A glutamine in a helix of DNA primase from Legionellales lies at the middle of the site considered here, within reach of all three binding loops of a nanobody. The target sequence may represent just one domain of the enzyme. Every structure and binding effect described below is computed, and none is an experimental measurement.

Target sequence: MRNKMNRFKKKFNRDSLPNPGQYFREQGLKLTGGGEWKSALCPFHADTNPSLRLRLDSGGFRCMSCGVHGGDVLAFHMQLYKIDFITAAKQLGAWEDRP

Starting nanobody: QVQLQESGGGLVQAGESLRLSCAASGGISSLGRMGWFRQAPGKEREFVASINLISGSTYAMDFVKGRFTISRDNSKNTLYLQMNSLKPEDTAVYYCAARYNISRNIEPGYYDYWGQGTQVTVSS

This is the structural model for those sequences.
Amino acid sequence: MRNKMNRFKKKFNRDSLPNPGQYFREQGLKLTGGGEWKSALCPFHADTNPSLRLRLDSGGFRCMSCGVHGGDVLAFHMQLYKIDFITAAKQLGAWEDRP
Amino acid sequence: QVQLQESGGGLVQAGESLRLSCAASGGISSLGRMGWFRQAPGKEREFVASINLISGSTYAMDFVKGRFTISRDNSKNTLYLQMNSLKPEDTAVYYCAARYNISRNIEPGYYDYWGQGTQVTVSS
């Protein structure tokens, strides 16, 4: 993704993605656990036991049941809501669109 | 491009209810959050409530908690503010606002699009 965006200087800024903990709670996830991997009910499938694992430092996630995964909150947002990269980046405040 | 049009304002007595509407049109498919602000005479515009257009989660200031409810239709084209138990201090121009970012920032400067406002006057 970074190489593909080189022609659009300052368009996507990964450092401007929201805090992962705040983002995941905004999605209605109830985070449990005291380690670096938190647990939640997976929103990607009908889940009755907390099978989704989340990192609050990176926003990385993986569901141990359905296998969905990604490295940050952008990947989570795109996959959960089926939103294209640019729209998701704008919605997460990581698309620098200057006048 | 994005146009917001408020309606439903008016004069009511304290204790009564009023429902504000905000119709959104134009290039609205990428919007992430819509909300309501208000501005009383001699005061700065202040945040009231907002809704994440993607997740549906809502956020509201404590001074309206339990009295005002923000909602939207399923098409995300119309935003509502149901205002119950109105007080004279709720008298203000109410503004609908929209932005691309889903964050819960409450400062007016974070919002990209604004309506012209609708007057709500609450008499004792």
């Amino acid at each position: 993704m970074r190489n593909k965006m080189n022609r659009f200087k300052k368009k996507f800024n990964r450092d401007s993605l929201p805090n992962p903990g705040q983002y995941f709670r905004e999605q209605g996830l109830k985070l449990t656990g005291g380690g670096e991997w938190k647990s939640a009910l997976c929103p990607f499938h009908a889940d009755t036991n907390p099978s989704l694992r989340l990192r609050l430092d990176s926003g990385g996630f993986r569901c141990m049941s359905c296998g969905v995964h990604g490295g940050d909150v952008l990947a989570f947002h795109m996959q959960l809501y089926k939103i294209d990269f640019i729209t998701a980046a704008k919605q997460l405040g990581a698309w620098e669109d200057r006048p | 491009q994005v146009q917001l049009q408020e309606s439903g304002g008016g004069l009511v007595q304290a204790g009564e209810s009023l429902r504000l509407s905000c119709a959104a049109s134009g290039g609205i498919s990428s919007l992430g959050r819509m909300g309501w602000f208000r501005q009383a005479p001699g005061k700065e515009r202040e945040f009231v409530a907002s809704i994440n257009l993607i997740s549906g989660s809502t956020y509201a200031m404590d001074f309206v908690k339990g009295r005002f409810t923000i909602s939207r239709d399923n098409s995300k084209n119309t935003l509502y503010l149901q205002m119950n138990s109105l007080k004279p201090e709720d008298t203000a121009v109410y503004y609908c606002a929209a932005r691309y970012n889903i964050s819960r920032n409450i400062e007016p400067g974070y919002y990209d699009y604004w309506g012209q406002g609708t007057q709500v006057t609450v008499s004792s």

Residues are numbered sequentially along each chain, without an antibody numbering scheme. The glutamine is the target's Q91. At the start, the binder's S30 in CDR1 makes a backbone hydrogen bond with it, and I54 in CDR2 rests against target residues H77, Y81, I83 and Q91. In CDR3, Y100 lies against the target's K90, and R104 forms a salt bridge with its E26. The binder's I102 contacts target residues Y23, Q91 and L92, and its backbone hydrogen bonds to that of Q91.

Each mutant carries one replacement in the binder and is compared with the baseline, the best design so far.

## Serine at 100

What does Y100→S do in CDR3? The modelled interface deteriorates sharply. Tyrosine lies against the target's K90, whereas the serine mutant cannot be placed reliably on the target. Serine keeps a hydroxyl but loses the ring, which probably supplies a broad surface for the lysine's hydrocarbon chain.

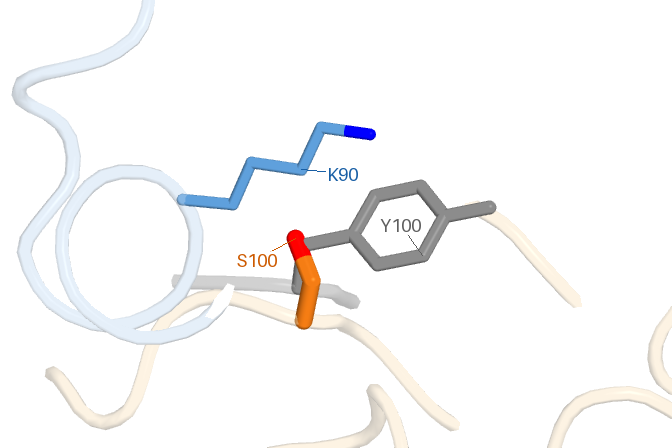
Y100→S beside K90, with the old side chain in gray, the new one in orange and target residues in blue. The close-ups each come from a single predicted structure, whose polar contacts are dashed; the text follows the consensus of the predictions, so the two can differ.

## Asparagine at 104

How does R104→N, further along CDR3, affect the complex? It is predicted to be neutral, and the baseline stays. The salt bridge to the target's E26 disappears, and the short, uncharged asparagine finds no lasting partner. The bridge therefore seems to contribute little, as is common where water competes for the charges.

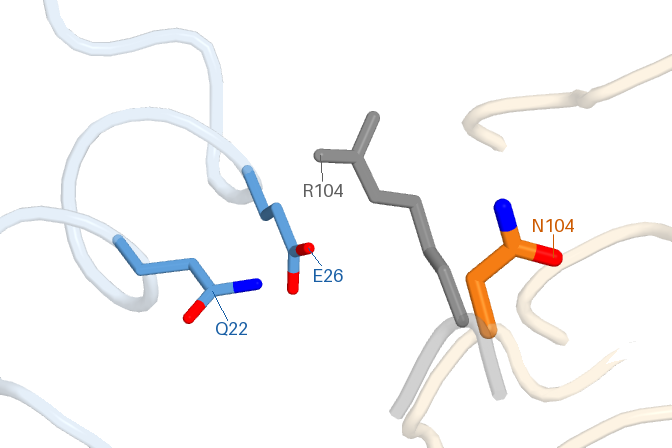
R104→N with target residues Q22 and E26.

## Leucine at 100

What follows from Y100→L? Predicted affinity is lower. The tyrosine's contact with the target's K90 gives way to an uncertain binding arrangement. Leucine is hydrophobic but branched and shorter, so greasiness alone apparently cannot stand in for a flat ring.

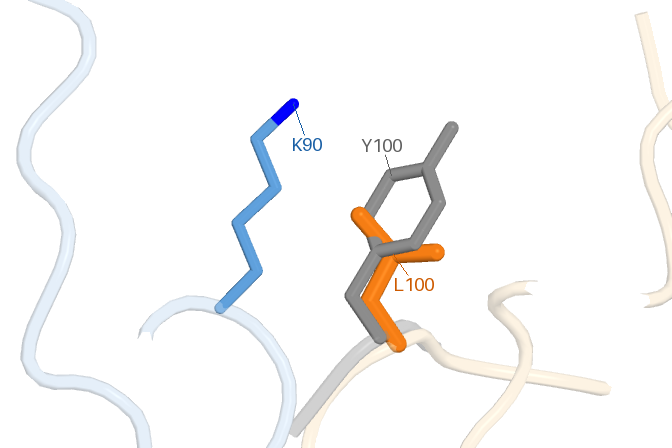
Y100→L with the target's K90.

## Lysine at 104

Does R104→K change the picture? Predicted affinity is about the same, so arginine remains. Lysine keeps the positive charge but only grazes the target's E26, where arginine forms a salt bridge. Together with the asparagine result, this suggests that the interface does not depend on that pairing.

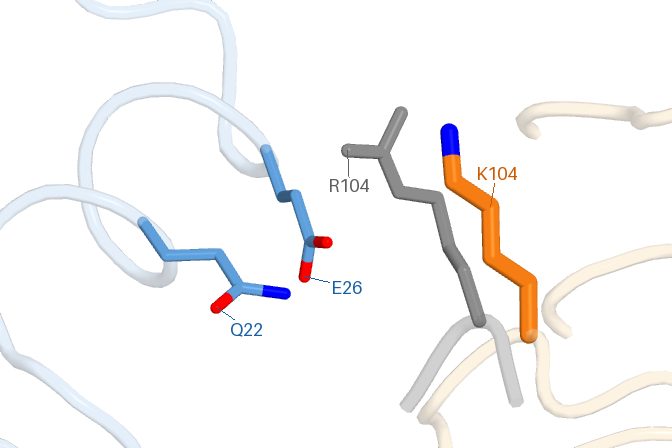
R104→K with target residues Q22 and E26.

## Arginine at 100

How does the binder fare with Y100→R? It becomes a much poorer predicted binder. Tyrosine sits against the target's K90, but with arginine no dependable bound position emerges. The replacement removes the aromatic ring and may also bring two positive charges together.

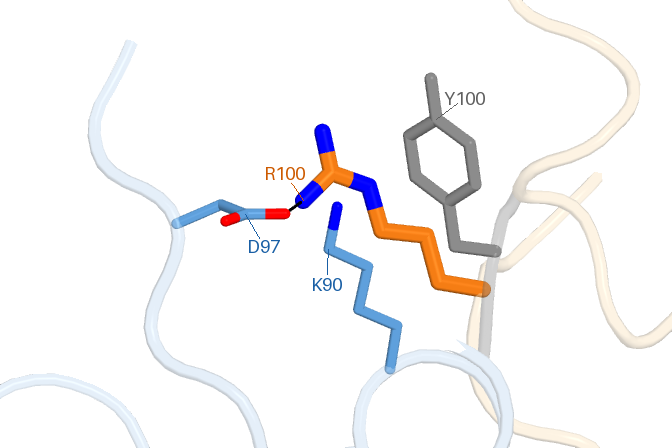
Y100→R with target residues K90 and D97.

## Threonine at 55

What is the effect of S55→T in CDR2? The modelled interface improves, and this mutant becomes the baseline. Serine and threonine both brush the target's E26, Q27 and Y81, so the contacts do not explain the gain. Threonine's extra methyl group might steady the loop while preserving the hydroxyl.

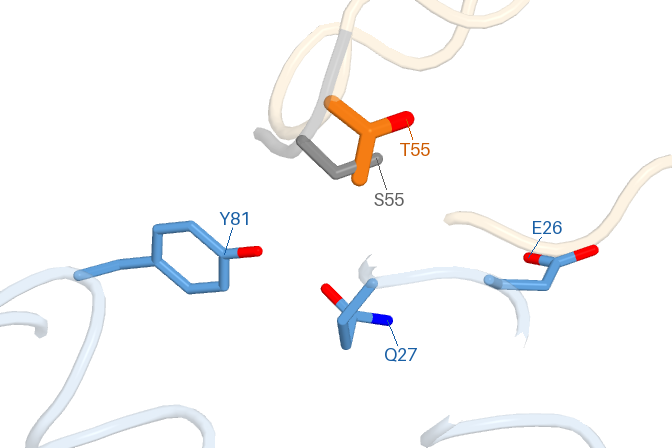
S55→T with target residues E26, Q27 and Y81.

## Tryptophan at 102

What happens with I102→W in CDR3? The replacement is predicted to destabilize the complex severely. In the baseline, isoleucine nestles against the target's Q91 and L92 and shares a backbone-to-backbone hydrogen bond with Q91. The tryptophan mutant has no well-defined placement, perhaps because its large double ring prevents the two backbones from approaching closely.

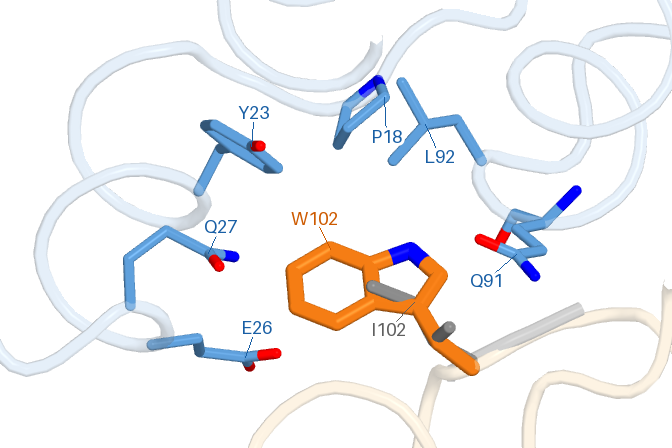
I102→W among target residues including Y23, Q91 and L92.

## Glutamate at 32

How does G32→E in CDR1 turn out? It is predicted to be strongly deleterious. Glycine makes only glancing contact with the target's Q91, yet with glutamate the binding arrangement becomes uncertain. There may be no room for a charged side chain here, or the loop may need a backbone shape that glycine adopts easily.

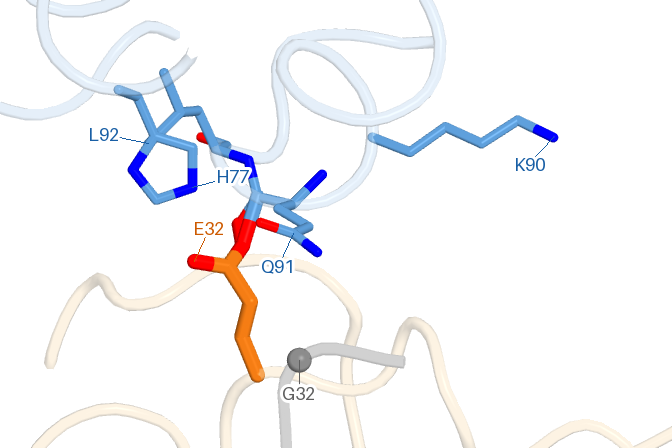
G32→E with target residues H77, K90, Q91 and L92.

## Asparagine at 30

What does S30→N bring to CDR1? Predicted affinity is lower. In this baseline, serine has a hydrogen bond to the target's T87 as well as its backbone hydrogen bond with Q91. Asparagine keeps both and also presses against T87. The contacts leave the loss unexplained, and they show that added contact need not mean a better design.

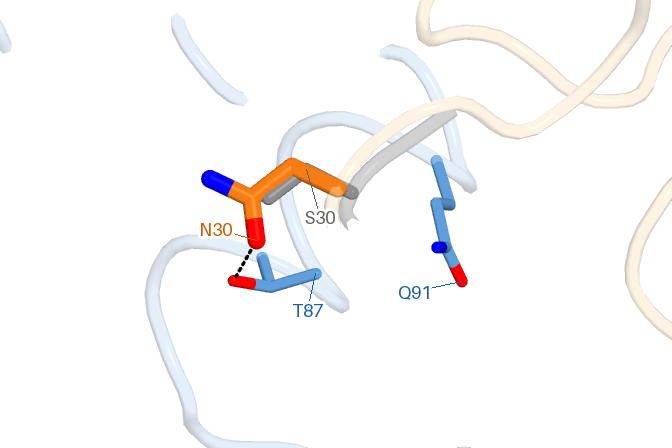
S30→N with target residues T87 and Q91.

## Methionine at 100

What comes of Y100→M? The modelled interface deteriorates greatly. Where tyrosine leans on the target's K90, methionine leaves the nanobody without a reliable position. Its chain is long and nonpolar but flexible, and probably makes a poor substitute for a rigid aromatic face.

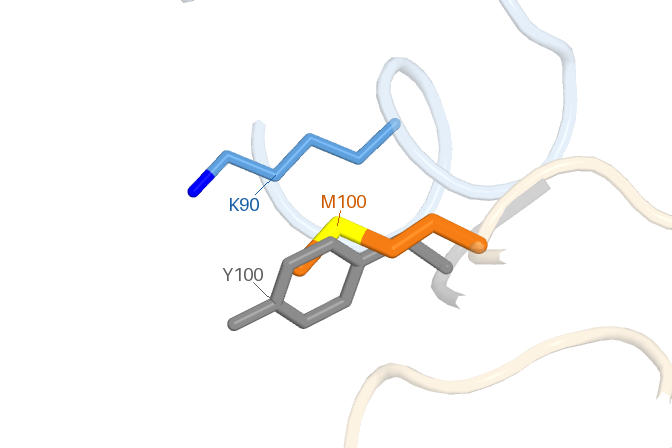
Y100→M with the target's K90.

## Lysine at 110

Does Y110→K in CDR3 matter? It is predicted to be beneficial, and it joins T55 in the new baseline. Neither tyrosine nor lysine makes a persistent contact with the target, so direct interactions cannot account for the result. An indirect effect on the loop's shape or the binder's charge is possible.

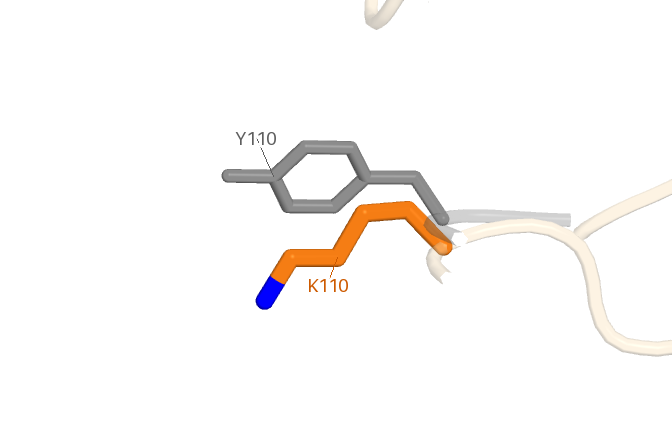
Y110→K, with no target residue close enough to be drawn.

## Tyrosine at 101

How does the complex respond to N101→Y in CDR3? Predicted affinity is far lower. Asparagine skims the target's K90, Q91, L92 and G93, where a helix runs into a loop, and the tyrosine mutant cannot be positioned with confidence. A bulky ring may crowd this stretch and disturb the binder's neighbouring Y100 and I102.

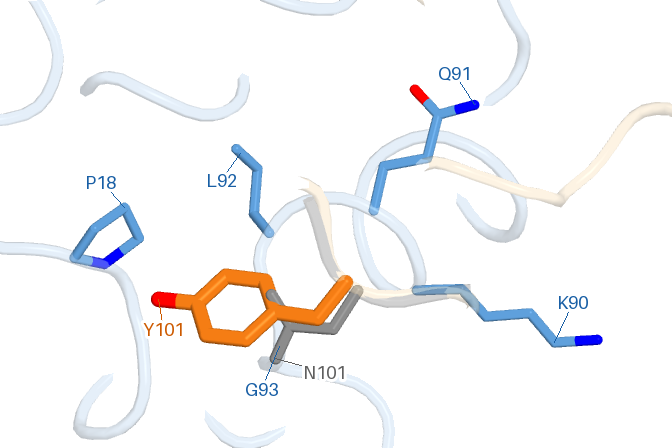
N101→Y with target residues including K90, Q91, L92 and G93.

## Asparagine at 29

What changes with S29→N in CDR1? The modelled interface is essentially unchanged, and the baseline keeps serine. Both residues have only faint contact with the target's T87 and Q91. The position appears peripheral enough to accept either small polar side chain.

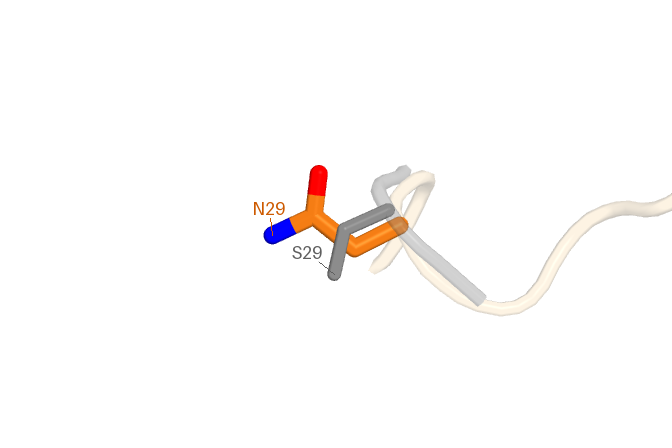
S29→N, with no target residue near enough to appear.

## Tryptophan at 100

Where does Y100→W leave the design? This mutant is a poorer predicted binder. Tryptophan does lie against the target's K90, as tyrosine does, which supports the idea that an aromatic face holds this contact together. Its larger ring system may fit less well, although the contacts do not reveal why.

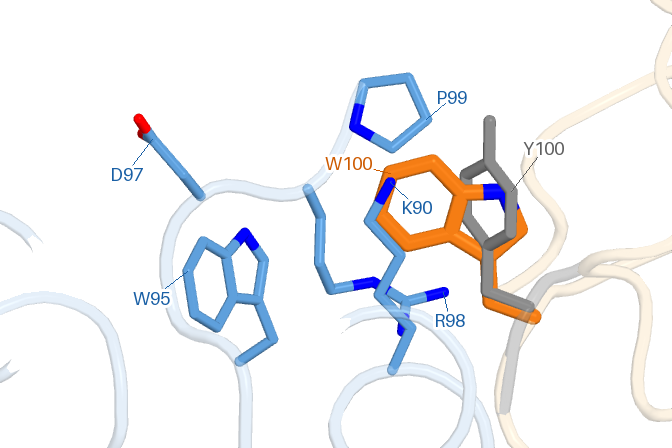
Y100→W with target residues including K90, W95 and D97.

## Leucine at 101

What is the result of N101→L? It is predicted to destabilize the complex greatly. Asparagine's light contacts with target residues K90 through G93 give way to an unresolved binding arrangement. Leucine is close to asparagine in size, so bulk alone is unlikely to explain both replacements here. The polar amide may help to shape the loop.

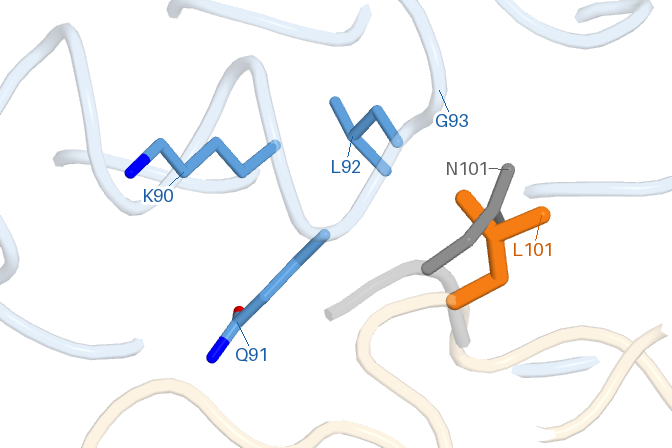
N101→L with target residues K90, Q91, L92 and G93.

## Glycine at 31

How does L31→G in CDR1 play out? The modelled interface deteriorates markedly. Leucine only just reaches the target's Q91 in this baseline, but the glycine mutant has no trustworthy bound position. Removing the side chain and freeing the backbone may loosen the loop that presents the binder's S30 to the target.

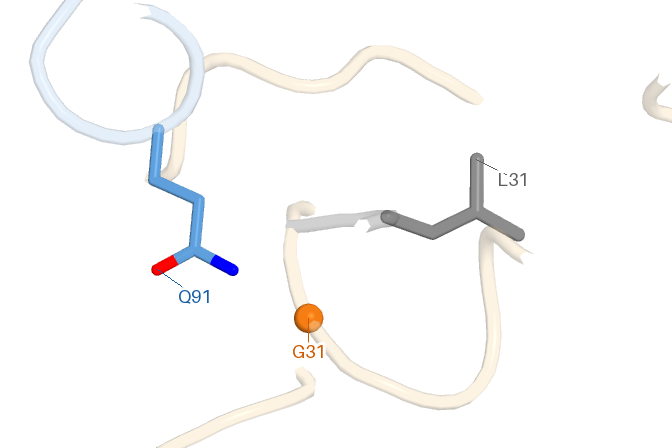
L31→G with the target's Q91.

## Arginine at 100, revisited

What does Y100→R do now that the baseline carries T55 and K110? It is again predicted to be strongly deleterious. The tyrosine's contact with the target's K90 is again replaced by an uncertain placement. The changes elsewhere evidently do not relieve the need for the ring.

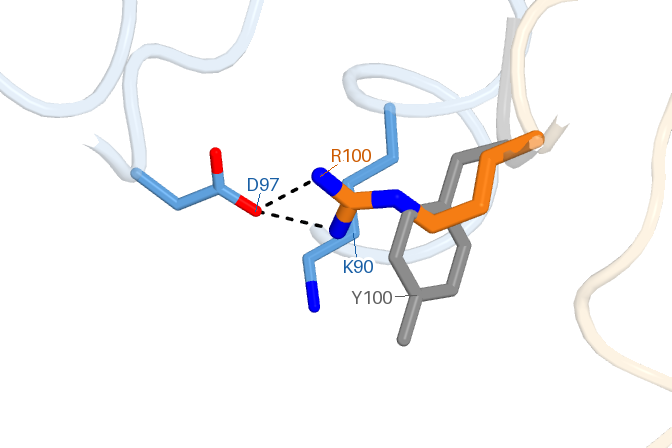
Y100→R in this baseline, with target residues K90 and D97.

## Leucine at 54

What does I54→L do in CDR2? Predicted affinity is higher, and the mutant becomes the baseline. Isoleucine contacts the target's H77, Y81 and Q91, while leucine settles against Y81 alone. The gain therefore does not come from wider contact. Moving the branch one carbon away from the backbone may give a more comfortable fit against the aromatic ring.

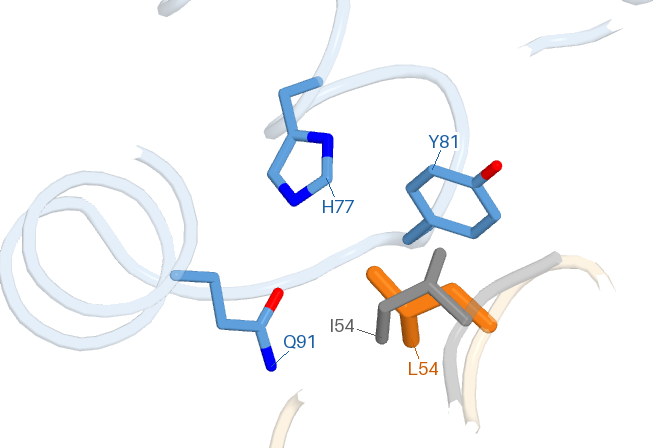
I54→L with target residues H77, Y81 and Q91.

## Glutamine at 30

How does S30→Q compare? It is predicted to be neutral, so serine stays. Glutamine preserves the backbone hydrogen bond with the target's Q91 and adds contact with T87, to no net benefit. Since this longer amide is tolerated, size alone is unlikely to explain the earlier loss with asparagine.

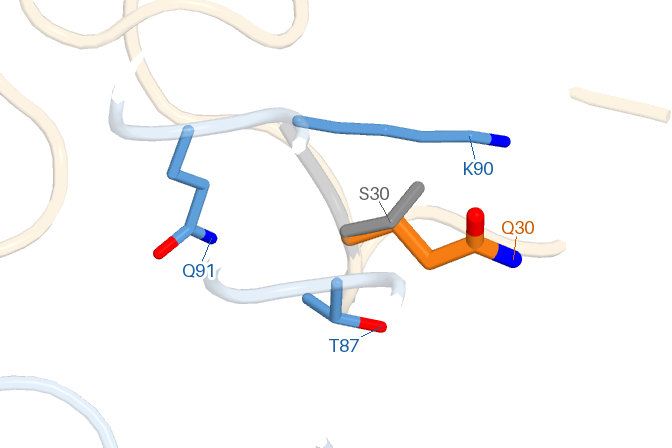
S30→Q with target residues T87, K90 and Q91.

## The resulting design

The best design overall carries S55→T, Y110→K and I54→L. It is a far better predicted binder than the starting nanobody, and its interface is modelled with confidence.

Final sequence: QVQLQESGGGLVQAGESLRLSCAASGGISSLGRMGWFRQAPGKEREFVASINLLTGSTYAMDFVKGRFTISRDNSKNTLYLQMNSLKPEDTAVYYCAARYNISRNIEPGKYDYWGQGTQVTVSS

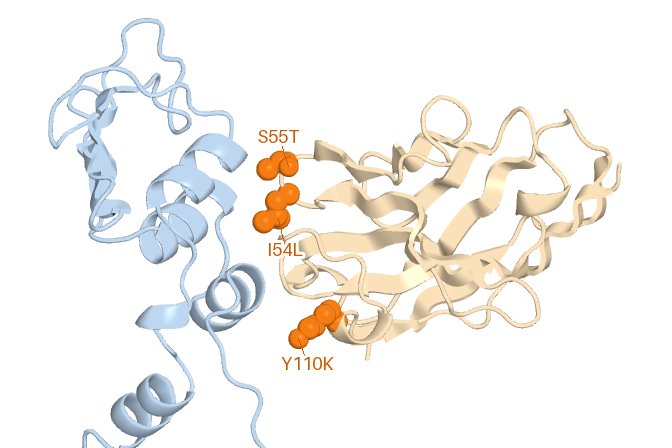
The whole final complex, with the target in pale blue, the binder in pale orange and side chains that differ from the start as orange spheres.

## What this target wants

The predictions favor a binder organized around the target's Q91. In the final design, the binder's S30, L31 and I102 all make backbone hydrogen bonds with it, and the I102 side chain also rests against it. On either side, the binder's Y100 covers the target's K90 and its L54 meets the target's Y81.

At binder position 100, tyrosine is favored over everything else tried. Tryptophan keeps the contact at a predicted cost, while serine, leucine, methionine and arginine leave the complex poorly defined. Isoleucine is preferred to bulky tryptophan at 102, leucine to isoleucine at 54, and serine or glutamine to asparagine at 30. Threonine at 55 and lysine at 110 are also favored, for reasons the contacts do not show.

The binder's L31, G32 and N101 are best preserved, since every replacement tried there brings a large predicted loss despite the light contacts these residues make in those baselines. Positions 29 and 104 appear more forgiving, and the salt bridge to the target's E26 seems dispensable. Above all, the predictions argue against removing the ring beside the target's K90 or crowding or loosening the loops around its Q91.